# Reshaping a minibinder against a bacterial DUF3800 protein

The starting design is an 89-residue helical minibinder that finds no reliable modelled position on its target, a bacterial DUF3800 domain-containing protein.

Target sequence: MILYLDESGDLGFEFSDPYRRGGSSRYLTIAFLLIDRNKKHLTKRIVKKIYKHERVPSHIELKGNKVSPEGLKFFSNKVVDLLSKYQTTKISTITVKKQNVQKHIRKDHNKLYNYMIKLSLEDICPDIRLLSFIPDPRSIKVKSGDSLINYLQTVVWLELNKKTHIEEVKQESHSSLNLQFVDYIAHIIWSNYEDNNQTKGYSILQSHIIDKQLFF

Starting sequence: GITMKELLNKMVKIVKDFAKDDKEGRKAVIKTFKGYMNKVFFEKIEKAKKKYKKKGTPEGEKKFFKALDKIQKKTKEYLKEFKEAVKKL

Nothing here is measured: the structures are computed, and each outcome reflects how a prediction rates the interface. Every variant is built on and compared with the parent sequence, meaning the best design so far.

## M37V/F42Y/F64Y/D69E

What happens when a methionine becomes valine, two phenylalanines gain hydroxyls and an acid lengthens?

Prediction: The variant ranks worse, and the parent sequence stays. These replacements in binder helices 2 and 3 are fairly conservative, but neither design docks reliably, so contacts cannot explain the result.

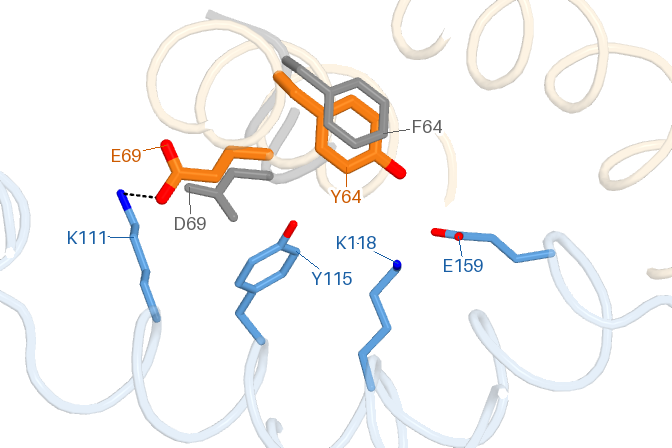
D69E and F64Y with target K111, Y115, K118 and E159, the parent overlaid on the new pose (old side chains gray, new ones orange, target residues blue). Only one of the repeated predictions is pictured each time, with dashes for its possible hydrogen bonds; some don't hold up in repeat predictions, and the text doesn't count them.

## F65W/L68V/D69Q/Q72E

How does helix 3 fare with a larger ring, a smaller aliphatic group and a relocated negative charge?

Prediction: Predicted binding is weaker, so nothing is kept. The acid moves about one helical turn, and the binder's placement remains uncertain.

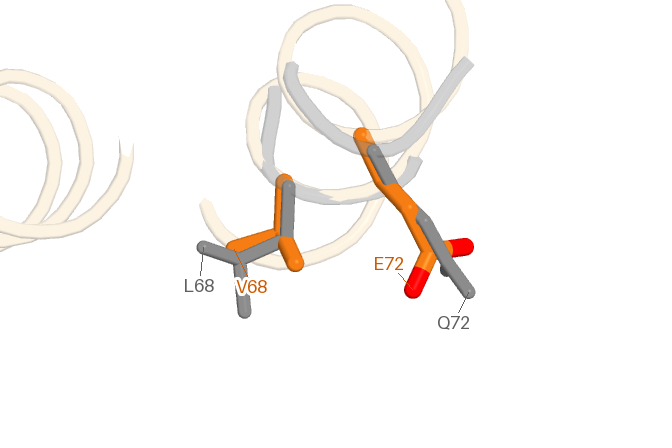
Q72E and L68V, with the parent overlaid on the new pose and no target residue near enough to draw.

## F42I/I45K/D69Y/L79I

What if helix 2 loses a ring and gains a lysine, while helix 3 takes on tyrosine and isoleucine?

Prediction: This is a predicted loss, and the set is dropped. I45K puts charge at a hydrophobic position, though without a dependable pose its part is unknown.

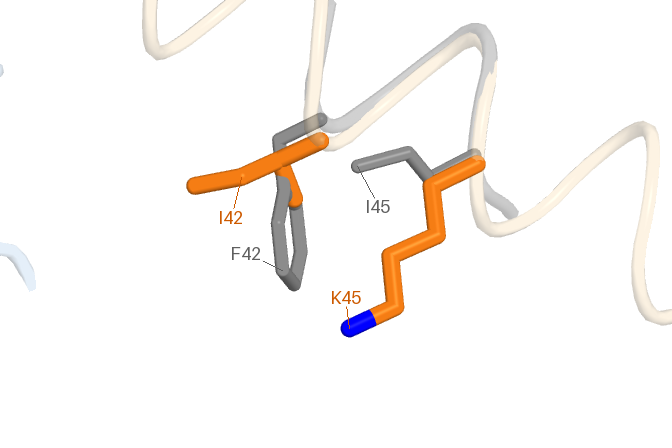
I45K and F42I, with the parent superimposed on the new pose and the target out of drawing range.

## M37L/K66F/L68K/D69Y

What comes of rearranging charged and hydrophobic residues on helix 3, with a leucine added to helix 2?

Prediction: Predicted binding is reduced, leaving the parent sequence in place. Two charged side chains become aromatic and a leucine becomes charged, yet no clear docking arrangement emerges.

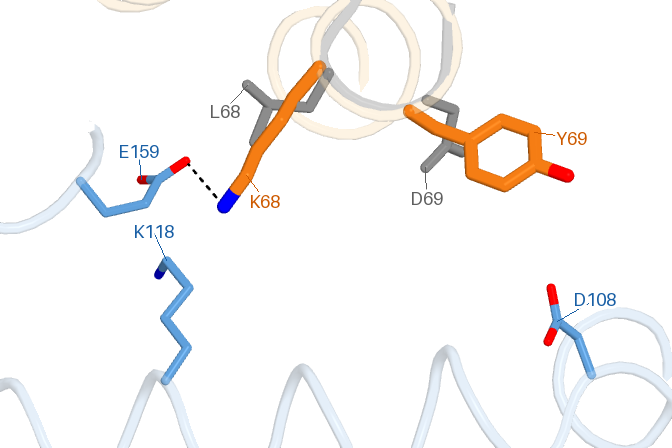
L68K and D69Y with target D108, K118 and E159, the parent overlaid on the new pose.

## F65D/K66W/K76F/L79I

How does helix 3 respond when two lysines become aromatic, a ring becomes an acid and leucine becomes isoleucine?

Prediction: The variant is inferior by the score and is set aside. The helix loses positive charge, but the modelled complex is too uncertain to identify a cause.

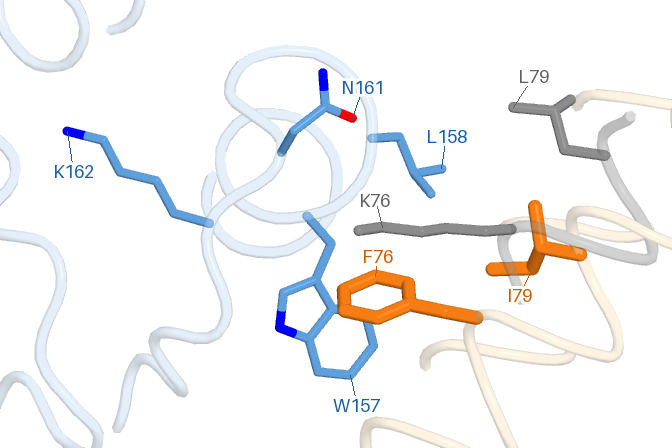
K76F and L79I with target W157, L158, N161 and K162.

## F42M/L68M/I71S/T75Q

What do two flexible methionines, a serine and a glutamine bring?

Prediction: Together they rank worse and are discarded. F42M removes a ring and I71S removes hydrophobic bulk, while the binder still lacks a settled site.

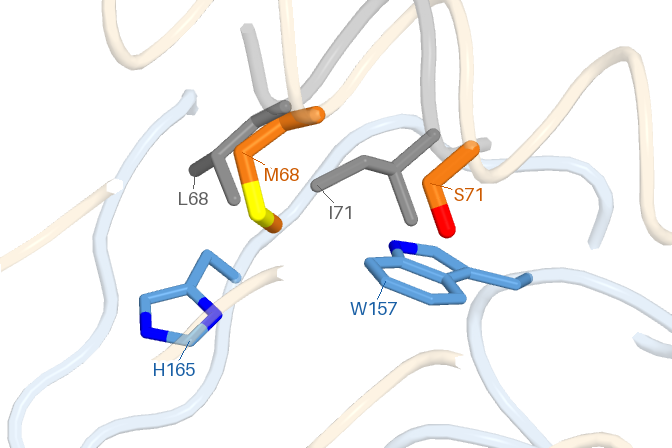
L68M and I71S with target W157 and H165.

## F65V

What does trading one helix 3 ring for a small branched side chain do?

Prediction: Binding is predicted to be weaker, so binder F65 stays. Valine offers less surface and generally suits helices less well, but no trustworthy contacts support either explanation.

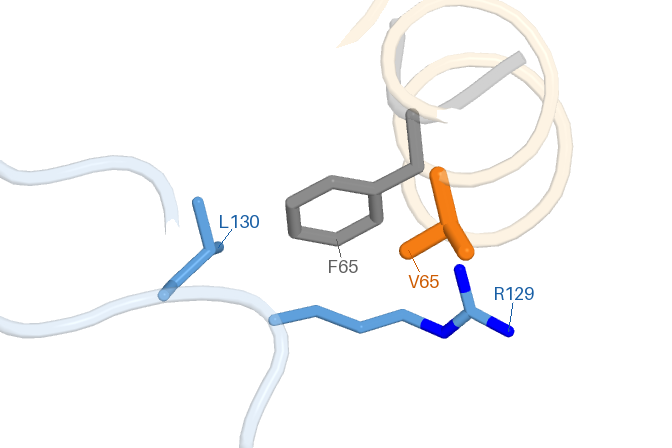
F65V with target R129 and L130.

## F65Y/L68F/I71Y/L79V

What if helix 3 becomes richer in aromatic residues while position 79 shrinks?

Prediction: The outcome is a predicted loss, and the starting design remains the parent sequence. The added ring surface yields no well-defined interface.

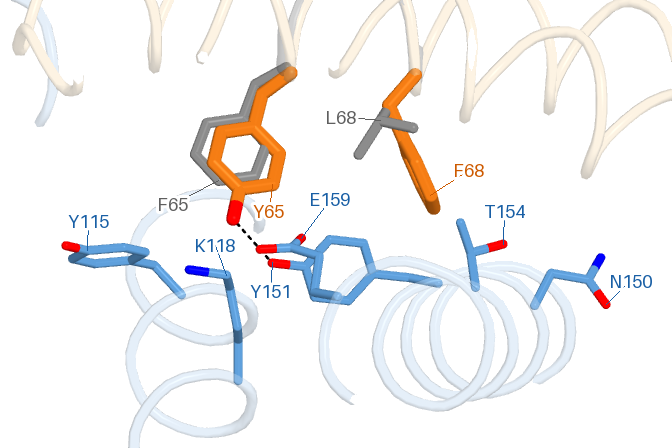
F65Y and L68F with target Y115, K118, N150, Y151, T154 and E159, the parent overlaid on the new pose.

## K20P/K31E/G35Y/Q72R

What follows from a loop proline, a charge reversal and a tyrosine on helix 2, and an arginine on helix 3?

Prediction: Predicted binding is improved, and all four replacements carry forward. The binder now has a defined pose, with its R72 against target W157 and K163. Arginine's long chain and flat tip suit an aromatic neighbour, which may help.

Binder P20 and Y35 make no consistent target contact, and binder E31 sits near the like charge of target E159. No single replacement can be credited.

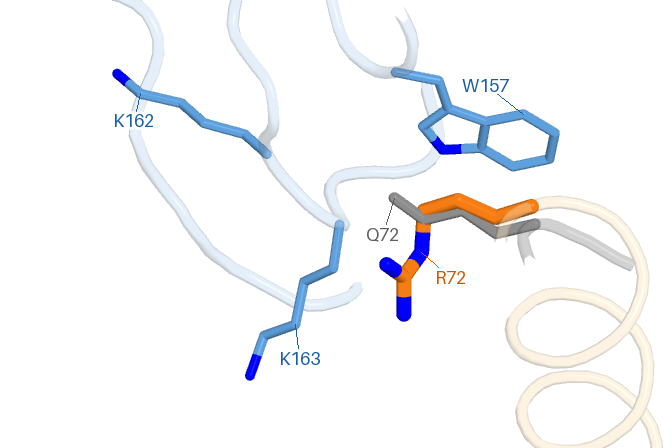
Q72R with target W157, K162 and K163.

## T32D/N38G/K39D/L79Y

How do two aspartates and a glycine on helix 2 combine with a tyrosine on helix 3?

Prediction: The variant ranks better and becomes the parent sequence. N38G gives up hydrogen bonds to target T154 and the backbone of target N150, leaving only a light touch on each. Binder D39 grazes target N150, binder D32 has no steady partner, and binder Y79 meets target L158 as the leucine did.

Elsewhere, binder K34 gains packing against target T154 and E159, and binder M37 against target L158. Glycine may let helix 2 settle closer, although its effect is not isolated.

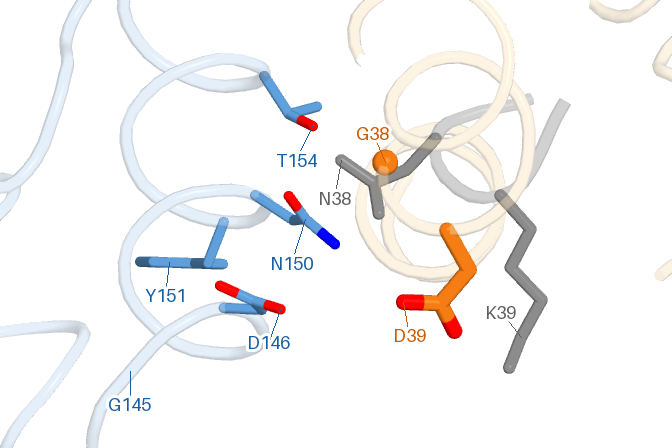
N38G and K39D with target G145, D146, N150, Y151 and T154.

## K27F/K34L/F42Q/F65Y

What happens when two lysines turn hydrophobic and two phenylalanines turn more polar?

Prediction: Predicted binding is stronger, and the set is kept. Binder F27 reaches target Y115, where the lysine had no lasting contact. K34L sacrifices a salt bridge to target E159, but the leucine lies against target Y151, T154 and E159, with a backbone hydrogen bond to T154. Binder Q42 keeps target N150 and loses D146, while binder Y65 keeps target R129 and loses L130.

Binder E31 also escapes target E159, forming a salt bridge with target K118 and a hydrogen bond with target Y151. Better charge pairing and new hydrophobic contact plausibly share in the gain.

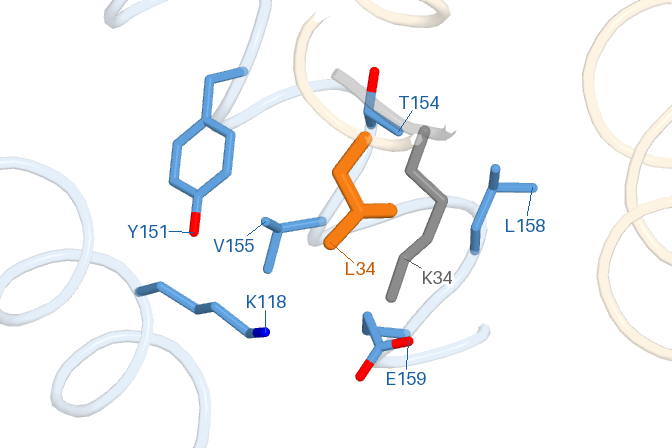
K34L with target K118, Y151, T154, V155, L158 and E159.

## K13Q

Does removing a positive charge from helix 1 matter?

Prediction: Predicted binding is essentially unchanged, and the parent sequence stays. Neither lysine nor glutamine engages the target steadily here, which fits the result.

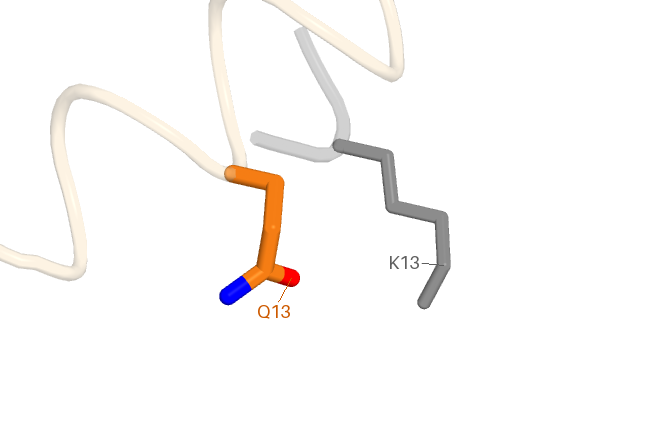
K13Q, with the parent overlaid on the new pose and no target residue close enough to show.

## F41I

What does a branched aliphatic side chain do in place of this helix 2 ring?

Prediction: It brings a large predicted gain and is carried forward. The phenylalanine rests on target T154, W157 and L158, whereas isoleucine rests on target Q153, T154 and W157. Binder T75 and K76 now reach target L158, and binder M37 meets target T154.

The smaller side chain may let both helices fit the target helix more snugly. That apparently outweighs the loss of hydrogen bonds from binder E24 to target Q102 and from the binder G38 backbone to target T154, and of contact between binder L68 and target W157.

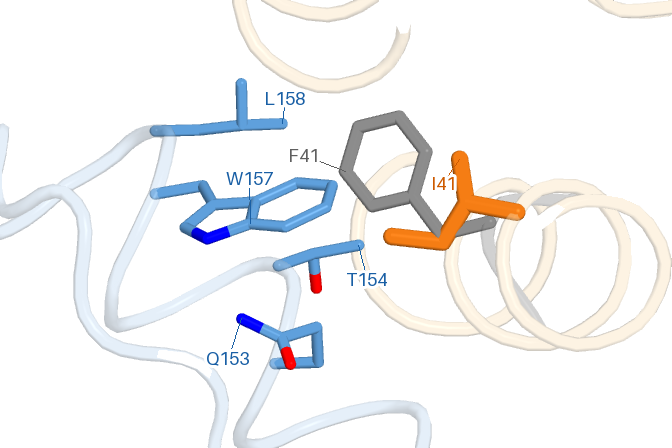
F41I with target Q153, T154, W157 and L158.

## K74E

Does reversing a charge on helix 3 matter?

Prediction: The variant ranks about the same and is not adopted. Binder position 74 has no consistent target partner with either charge.

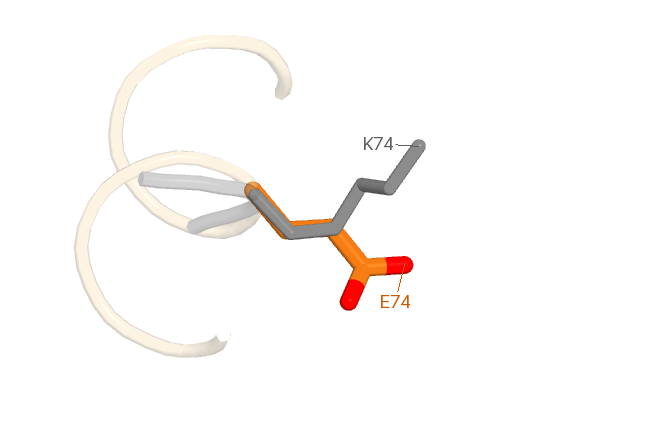
K74E, with no target residue within drawing range.

## F33M/G38T/T75W/K76N

What if binder positions 38 and 75 grow while 33 and 76 become smaller?

Prediction: Predicted binding is far weaker, so the parent sequence stands. Binder T38 gains a hydrogen bond to target T154 and packs against N150, but binder E31 and L34 lose their packing on target Y151, and L34 loses its backbone bond to target T154. Binder W75 only brushes target L158, where threonine packed, and F33M ends a faint contact there. K76N keeps a hydrogen bond to target N161 but exchanges L158 packing for a bond to the target W157 backbone.

Extra bulk may disturb a close fit despite the new hydrogen bonds, though the four effects cannot be separated.

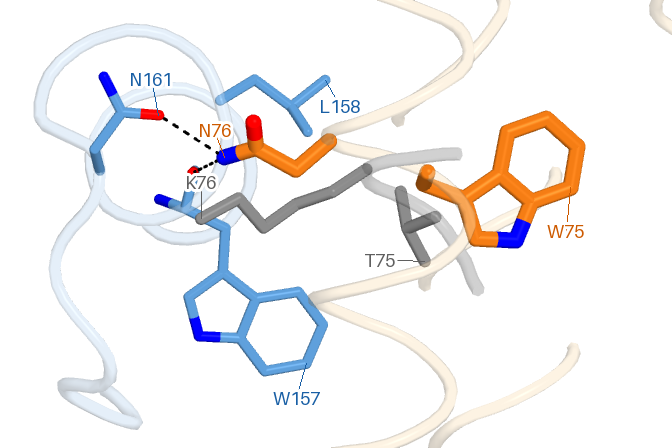
K76N and T75W with target W157, L158 and N161.

## Which design ranks best overall?

The F41I variant does, also carrying K20P/K31E/G35Y/Q72R, T32D/N38G/K39D/L79Y and K27F/K34L/F42Q/F65Y. It ranks far better than the start, and its interface is confidently predicted.

Final sequence: GITMKELLNKMVKIVKDFAPDDKEGRFAVIEDFLYYMGDVIQEKIEKAKKKYKKKGTPEGEKKFYKALDKIRKKTKEYYKEFKEAVKKL

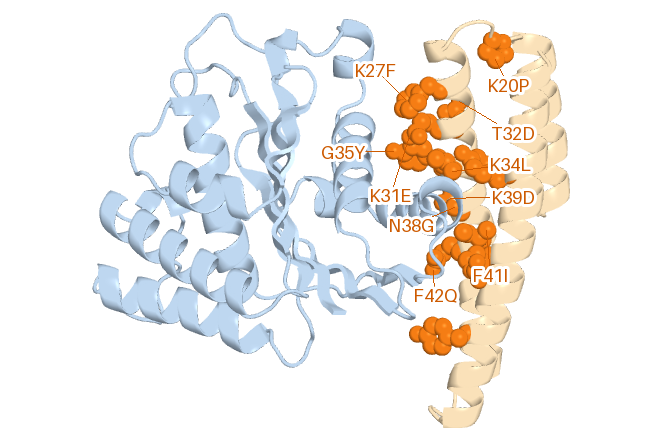
The final complex, with the target pale blue, the binder pale orange and side chains that differ from the start as orange spheres.

## What does this target want from a binder?

The predictions favor two helices fitted closely against the target helix spanning N150 to E159. Aliphatic side chains at binder positions 34, 41, 45 and 71 together cover target Y151, T154, W157 and L158, with the clearest evidence for isoleucine over phenylalanine at 41. Binder R72 adds a long side chain against target W157, while binder T75, K76 and Y79 gather around target L158.

Around this core, the favored design sets aromatic binder F27 and Y35 against target Y115 and Y151, respectively. It pairs binder E31, D32 and K49 with the opposite charges of target K118, K111 and E167, and places polar binder D39 and Q42 beside target N150. None of these is tested alone.

The predictions argue against a phenylalanine ring at binder position 41 and, less certainly, against added bulk at binder positions 38 and 75 or hydrogen bonds gained at the expense of packing on target Y151 and L158.